# Redesigning a nanobody against an AbiEii toxin

The target is the nucleotidyl transferase AbiEii toxin of a type IV toxin-antitoxin system from an unclassified Curtobacterium.

Target sequence: MQRRVASIALAATDDSGFALAGSGAIREHGFTARPTADVDLFTDRRDAGGFERALGDVIAQLASEGFVVAVARRFELFARLRVTLDGEVVEVDLGVDWRARQPVVLALGPVLDEYDAVSNKVAALFSRAEARDYLDVDAIRRSGRFSDAELLDGAAEHDDGFDRQLFAEALRQVRRIGSRRVREYGVTPAELAGVERRLTDWADEIEAAIGAEH

Starting nanobody, numbered sequentially along the chain: QVQLVESGGGSVQAGGSLRLSCAASGKISDSYVFGWFRQAPGKEREGVAALRLPFGFTYYADSVKGRFTVSLDNAKNTVYLQMNSLKPEDTALYYCAAAEAYHFRWSAAYGYHYWGQGTQVTVSA

This is the structural model for those sequences.
Amino acid sequence: MQRRVASIALAATDDSGFALAGSGAIREHGFTARPTADVDLFTDRRDAGGFERALGDVIAQLASEGFVVAVARRFELFARLRVTLDGEVVEVDLGVDWRARQPVVLALGPVLDEYDAVSNKVAALFSRAEARDYLDVDAIRRSGRFSDAELLDGAAEHDDGFDRQLFAEALRQVRRIGSRRVREYGVTPAELAGVERRLTDWADEIEAAIGAEH
Amino acid sequence: QVQLVESGGGSVQAGGSLRLSCAASGKISDSYVFGWFRQAPGKEREGVAALRLPFGFTYYADSVKGRFTVSLDNAKNTVYLQMNSLKPEDTALYYCAAAEAYHFRWSAAYGYHYWGQGTQVTVSA
Repeated sequence: MQRRVASIALAATDDSGFALAGSGAIREHGFTARPTADVDLFTDRRDAGGFERALGDVIAQLASEGFVVAVARRFELFARLRVTLDGEVVEVDLGVDWRARQPVVLALGPVLDEYDAVSNKVAALFSRAEARDYLDVDAIRRSGRFSDAELLDGAAEHDDGFDRQLFAEALRQVRRIGSRRVREYGVTPAELAGVERRLTDWADEIEAAIGAEH
Repeated sequence: QVQLVESGGGSVQAGGSLRLSCAASGKISDSYVFGWFRQAPGKEREGVAALRLPFGFTYYADSVKGRFTVSLDNAKNTVYLQMNSLKPEDTALYYCAAAEAYHFRWSAAYGYHYWGQGTQVTVSA
């Protein structure tokens, strides 16, 4: 359901610069396989009139496909929709965000370039530190598709409050995630312990690098 | 779902201090960002300071570093901006704002979802 909703919403906004972002973008690039019930569509255009038209088109197109659509939140350049069909619920966010690169066209339509999607996920760990952010950043690192330097530089470009020392502190907070908090993602206690070791080791490496520069 | 109300604005002479308060009502998650913005006549709204949960990270514009301090009183659901060593160029309408933490350019107004109505700060030479 999530991928179908994403595909419809992307088609409805194809002339407004929206691209799939967030956990959906990370999955569509093949970094993760975990399910998500979220659809995040972001544009870099700060046009309130264009945003309102795009939002109306998404609602109309989803309704025409038989979904029940409720507007849960609405701000000038942000909307959250609850999209329901047959008792399943998908949360759709439409918003504005900065991006460094043009979206790429994948199976669902426009998706953030992997650099922007990955950099946003590293920044999300830094800023909100949810259990899934630690899992996703660990998976991205283990993919070998980005170096640690690229991950840090990308996060800094995407979050103007990013700081390597503070990020290392945020990485160490992985130790506070209980195995129950990740069970819904199919993560065992042993797997979580591995994530904890790898991210704690990374925090140590970051702090050592900072010390060597001074 | 969140309402923000600023208070504590007023007139002071250069070198003086003011403390702005931002009382938040409604449900606040553990991952919110609270920001202070200001807008002087004829200028664009600019980010002044922010406090990011859950870790309590704080951020400041270069123009206010060392003079301004942002803080949170969890018991009162209130964010403060302590403004010391005020200058005439600090004269502006000051706004409190909040966003969920997944969106972060702390100084970018378009990322904040909830806004107060503003409180005036006037600093005379």

All structures and binding outcomes here are computed predictions, not laboratory measurements.

## Step 1

Problem: What is the verdict on P54->L + F104->G in the starting nanobody, the first template?

Solution: Neutral for predicted binding, so the template stays. In CDR2, leucine keeps proline's contact with target R128 and also reaches A129. Position 104, in CDR3, only grazes the target around H158 with either residue. Nanobody Y102 loses target R128 and E100 loses its salt bridge to target R80, perhaps cancelling any gain.

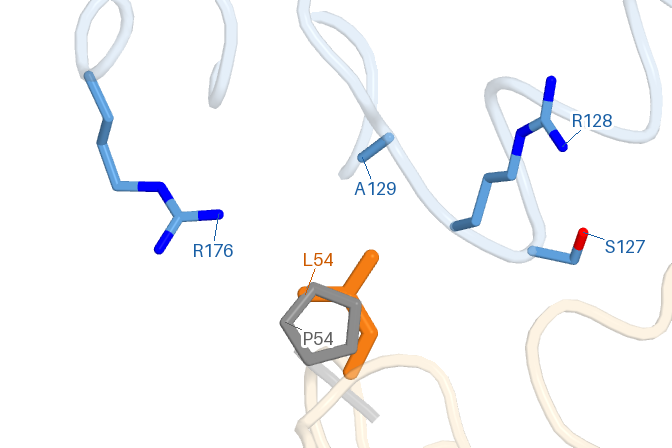
P54->L, with the old side chain gray, the new one orange, and target S127, R128, A129 and R176 blue. The close-ups each come from a single predicted structure, whose polar contacts are dashed; some don't hold up in repeat predictions, and the text doesn't count them.

## Step 2

Problem: True or false: P54->I + F104->G strengthens binding to the target.

Solution: True, predicted binding improves, and this becomes the template. Isoleucine rests against target R128, as proline does. Nanobody Y59 gains target F126 and H103 gains target A124, while the losses of step 1 recur. Only residue 54 separates these two variants, so isoleucine is favored over leucine here. Its branch near the backbone may seat the loop better.

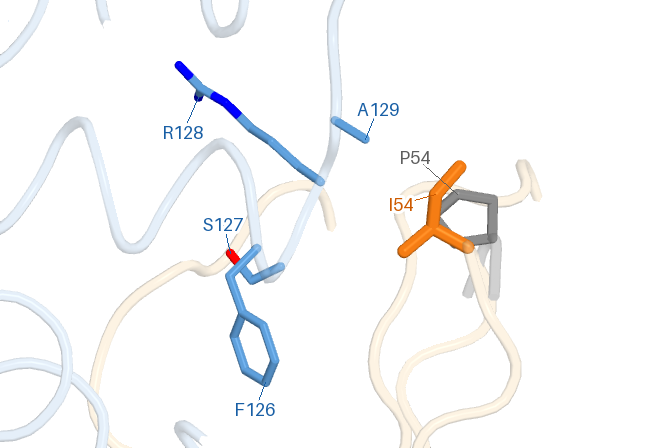
P54->I beside target F126, S127, R128 and A129.

## Step 3

Problem: Would the R52->F + S107->Q variant bind more weakly than the template, or more strongly?

Solution: Far more weakly, by prediction, so both changes are dropped. In the template, CDR2's R52 lies against target S127 and forms a salt bridge with D159, while CDR3's S107 hydrogen-bonds to target D160. The variant cannot be placed reliably, so its contacts are unknown. Phenylalanine cannot pair with an acid and glutamine may be too long, but neither is tested alone.

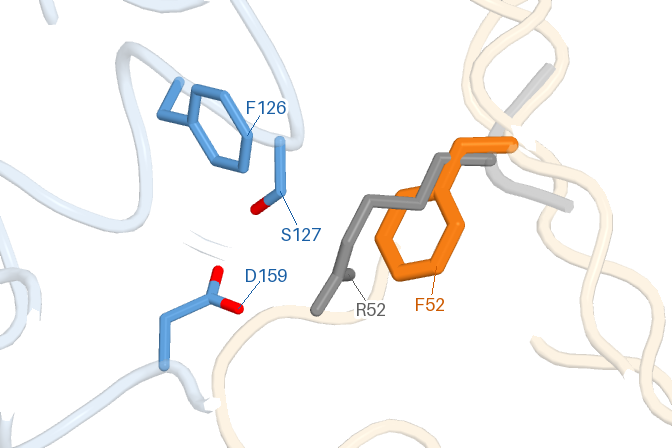
R52->F with target F126, S127 and D159.

## Step 4

Problem: Which word fits binding after Y110->H + Y114->H, stronger or weaker?

Solution: Weaker, as modelled, and the template stands. In CDR3, Y110 packs against target R46 and V96, and Y114 against target F75. With histidines, the nanobody shifts: H110 meets target F42 and D97 and hydrogen-bonds to the V96 backbone, while H114 has no lasting contact. The smaller, more polar rings may cover this surface less well.

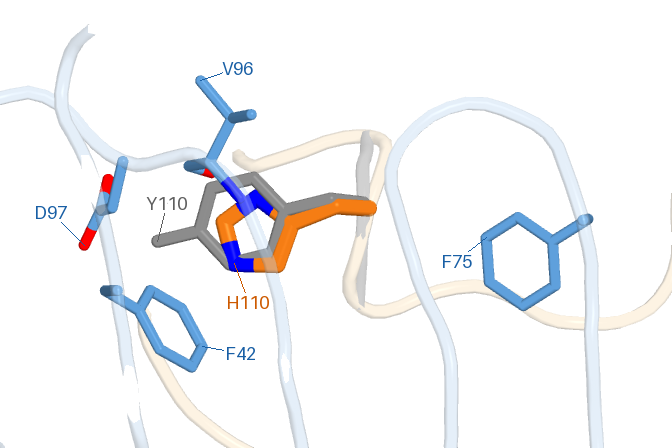
Y110->H near target F42, F75, V96 and D97, with the old nanobody laid onto the new pose.

## Step 5

Problem: Briefly, what does I54->L + F57->R do to binding?

Solution: It has essentially no predicted effect, and neither change is kept. Leucine still touches target R128. Also in CDR2, arginine preserves phenylalanine's packing against target F126 and L166 and adds hydrogen bonds to their backbones, but nanobody Y59 loses F126. The new bonds may offset that loss or the less favored leucine.

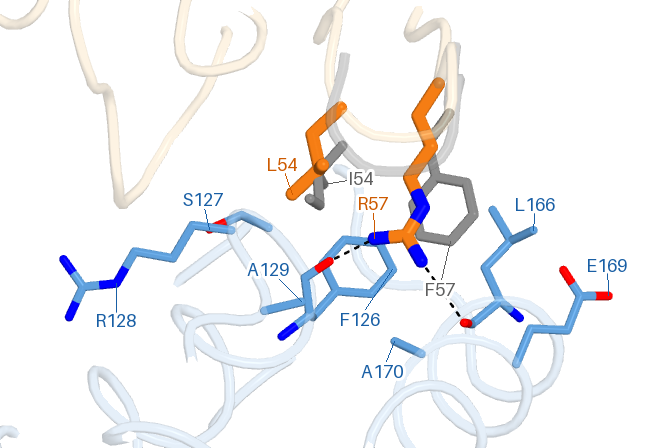
I54->L + F57->R among target F126, R128, L166 and their neighbors.

## Step 6

Problem: What is the verdict on S29->D + G111->K?

Solution: Beneficial in the prediction, so both changes enter the template. Glycine 111 in CDR3 has no stable partner, whereas lysine reaches a target loop and forms a salt bridge with D97. Position 29, in CDR1, makes no lasting contact before or after. The new charge pair is the likelier cause, although it is not isolated.

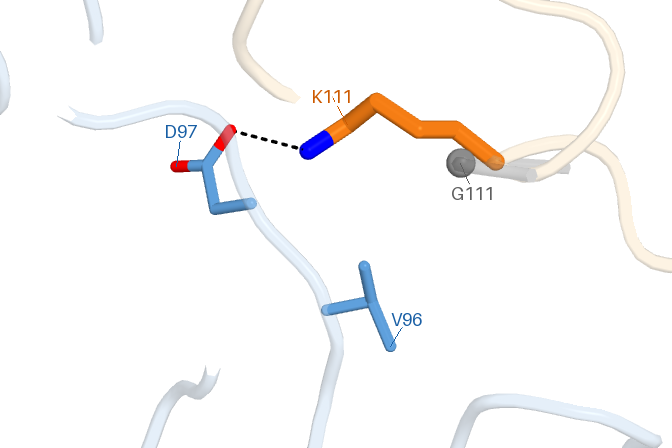
G111->K beside target V96 and D97.

## Step 7

Problem: True or false: R52->H + Y114->W strengthens binding.

Solution: False; predicted binding gets far weaker, and the template stays. Histidine remains against target S127 and hydrogen-bonds to its backbone, but the salt bridge to D159 disappears. Tryptophan keeps tyrosine's contact with target F75. Suspicion falls mainly on position 52, where a short, mostly neutral ring replaces a long cation, though tryptophan's bulk could contribute.

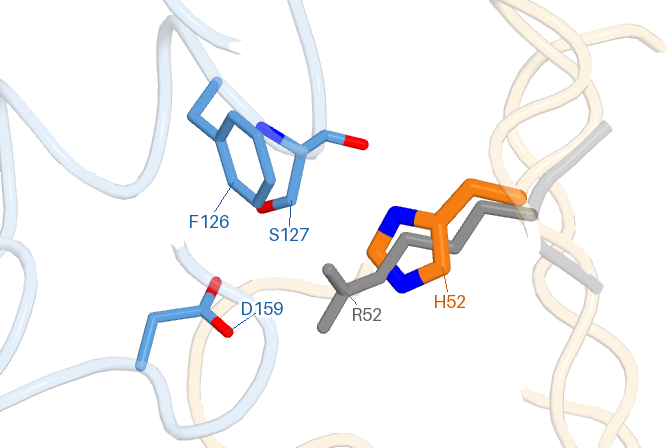
R52->H with target F126, S127 and D159.

## Step 8

Problem: Would Y102->Q + R105->S make binding weaker than the template's, or stronger?

Solution: Stronger, the prediction says, and both CDR3 changes are carried forward. Y102 only brushes target S127 and R128, while Q102 hydrogen-bonds to S127 through its own backbone. Serine 105 gives up arginine's contacts with target W98 and E157, stays against D160 and bonds to its backbone.

Nanobody H103, W106 and Y110 also gain hydrogen bonds, to target D97, D160 and the W98 backbone respectively. Smaller side chains may let the whole loop settle more snugly.

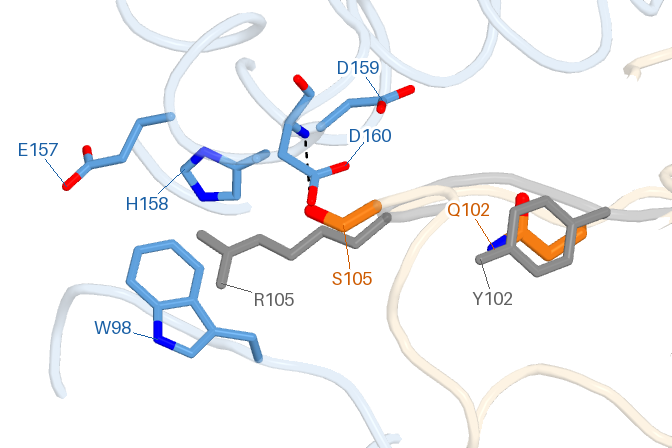
Y102->Q + R105->S with target W98 and E157 through D160.

## Step 9

Problem: Stronger or weaker: which describes binding with A101->P + H103->G?

Solution: Weaker, as computed, so the pair is discarded. In CDR3, proline packs against target R128, which alanine only skims. Glycine, however, forfeits histidine's packing with target F42 and A124 and its hydrogen bond to D97. That loss plausibly outweighs both the proline contact and a restored salt bridge from nanobody E100 to target R80.

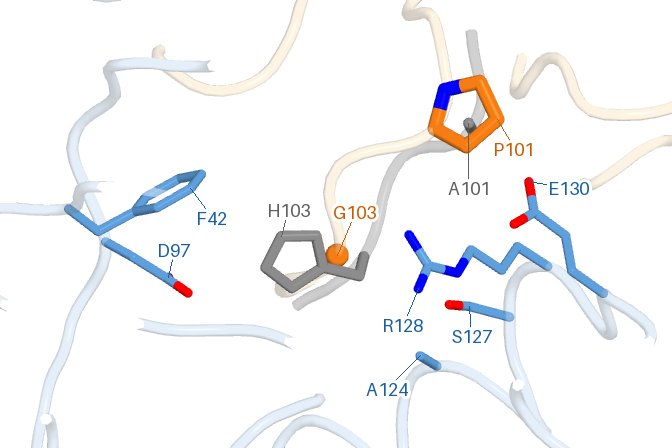
A101->P + H103->G near target F42, D97, A124 and R128.

## Step 10

Problem: In short, how does S105->G + S107->H affect binding?

Solution: It greatly impairs predicted binding, and the template is unchanged. Histidine 107 still hydrogen-bonds to target D160, but glycine 105 loses serine's hold on that residue. Nanobody W106 also loses packing and a hydrogen bond there, and Y110 loses its bond to target W98. Added flexibility at 105, added bulk at 107, or both may unsettle this network.

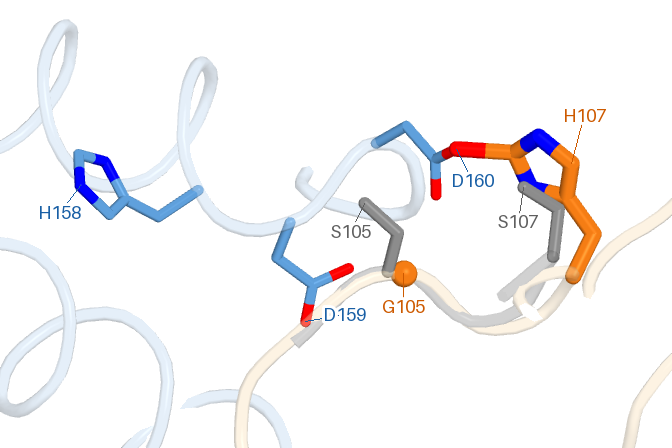
S105->G + S107->H beside target H158, D159 and D160.

## Step 11

Problem: What is the verdict on F57->G + S105->E?

Solution: Detrimental to modelled binding, so neither is adopted. Without its ring, position 57 leaves target F126 and scarcely reaches L166, and nanobody Y59 loses F126 too. Glutamate 105 gives up serine's hydrogen bond and brings a negative charge close to target D160. Lost hydrophobic packing and charge repulsion are both credible causes.

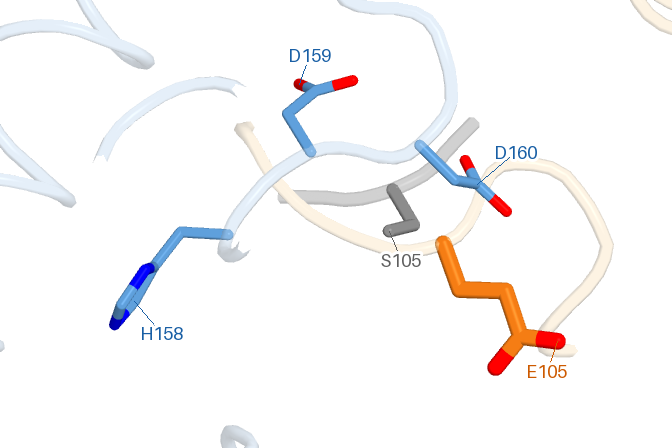
S105->E beside target H158, D159 and D160.

## Step 12

Problem: True or false: F55->Y + Y110->S tightens binding.

Solution: False; binding is predicted to be much weaker, and the template holds. In CDR2, tyrosine keeps phenylalanine's contacts with target A129, A170 and Q173, adding hydrogen bonds to Y134 and the backbones of L125 and R128. Serine 110 loses target V96 and W98 and only grazes R46, while nanobody S105 lets go of target D160. The new bonds may not repay the CDR3 losses or the cost of burying a hydroxyl.

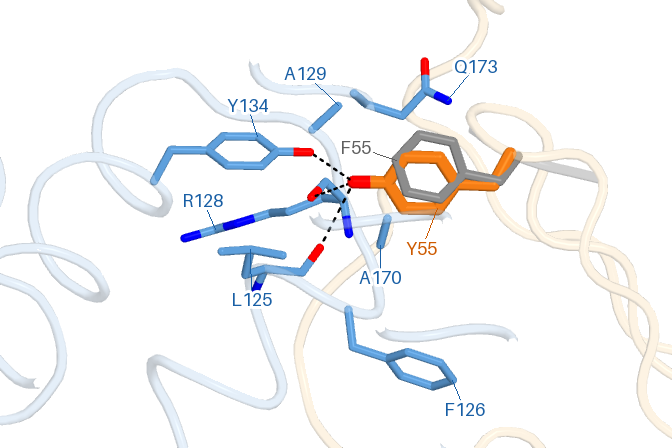
F55->Y among target L125, R128, A129, Y134, A170 and Q173.

## Step 13

Problem: Would the Q102->E + H103->I variant bind more weakly or more strongly than the template?

Solution: More weakly, according to the prediction, so it is set aside. Neither new residue keeps a steady contact: position 102 loses target S127, and position 103 loses target F42, A124 and D97. Together with step 9, this suggests that histidine's ability to both pack and hydrogen-bond matters, though glutamate's charge may share the blame.

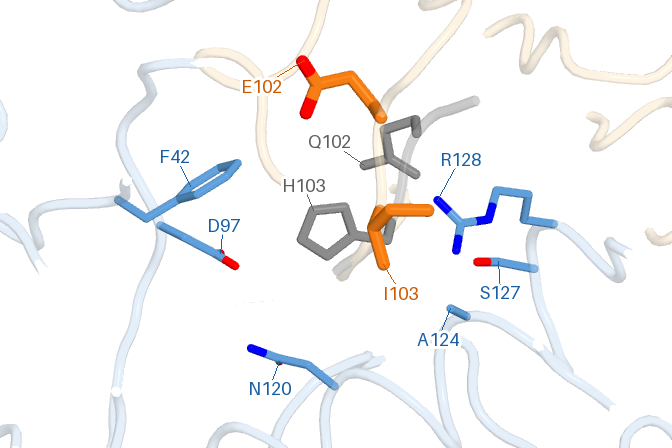
Q102->E + H103->I near target F42, D97, A124 and S127.

## Step 14

Problem: Which word suits binding with F55->I + G104->S, stronger or weaker?

Solution: Weaker, by a large predicted margin, and the template remains. Isoleucine loses phenylalanine's packing against target A170 and Q173, in a helix, and merely brushes A129. Serine 104, like glycine, hardly touches the target, although neighboring H103 loses target F42. Isoleucine is probably too short for this site, and serine may also restrict the CDR3 backbone.

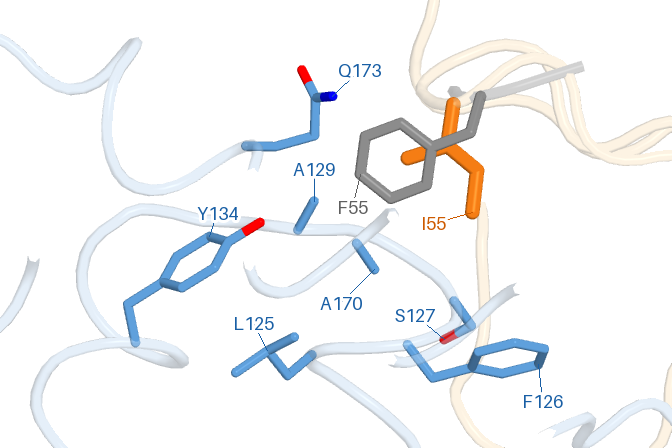
F55->I among target F126, S127, A129, A170 and Q173.

## Step 15

Problem: Briefly, what does Y59->D + Y110->D mean for binding?

Solution: About no difference is predicted, so the template is retained. Aspartate 59 loses target F126 and nearly loses G161. Aspartate 110 trades tyrosine's contacts with target V96 and W98 for a salt bridge with R46. That bridge may compensate, helped by new packing of nanobody R52 against target F126 and F57 against target A170.

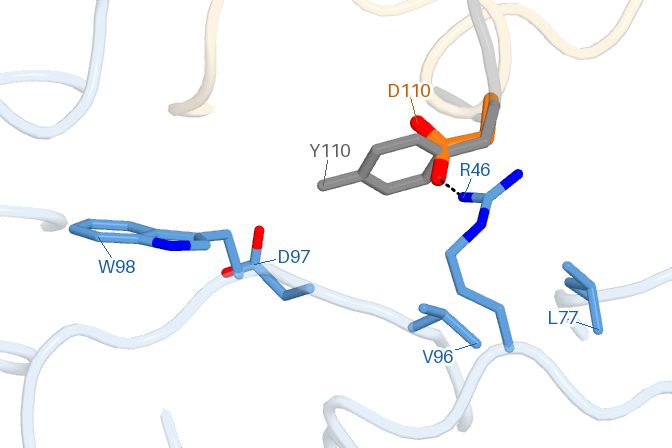
Y110->D near target R46, V96, D97 and W98.

## What the target wants

The best design comes from step 8 and is predicted to bind far better than the start. It carries S29->D + P54->I + Y102->Q + F104->G + R105->S + G111->K.

Final sequence: QVQLVESGGGSVQAGGSLRLSCAASGKIDDSYVFGWFRQAPGKEREGVAALRLIFGFTYYADSVKGRFTVSLDNAKNTVYLQMNSLKPEDTALYYCAAAEAQHGSWSAAYKYHYWGQGTQVTVSA

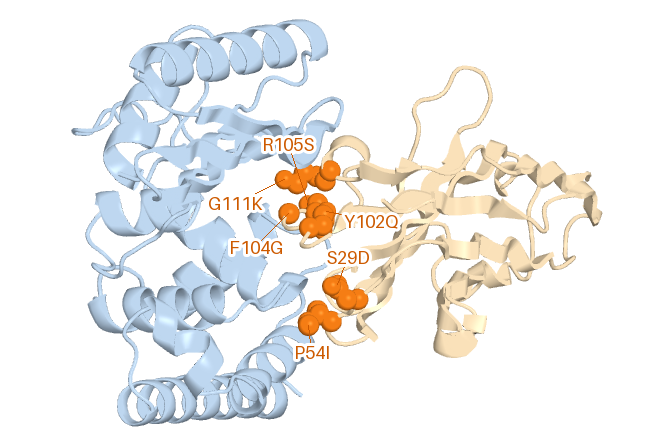
The final complex, with the target pale blue, the nanobody pale orange and the side chains that differ from the start as orange spheres.

Because the changes come in pairs, most preferences at single positions are inferences. In CDR2, the predictions favor arginine at 52 to pair with target D159, isoleucine at 54 against target R128, and phenylalanine at 55 against target A129, A170 and Q173. Position 57 appears to need a side chain large enough to cover target F126 and L166, as phenylalanine and arginine both do.

In CDR3, they favor serines at 105 and 107, flanking W106 around target D160, with glutamine at 102 and glycine at 104. Histidine 103 and lysine 111 engage target D97, and tyrosine 114 covers target F75. Position 110 suits tyrosine, although an aspartate paired with target R46 appears tolerable.

The predictions disfavor designs that remove the charge at 52, strip the ring from 55 or 103, put glycine at 57, or place glycine or an acid at 105. Extra hydrogen bonds or salt bridges offer little protection when these established contacts are lost.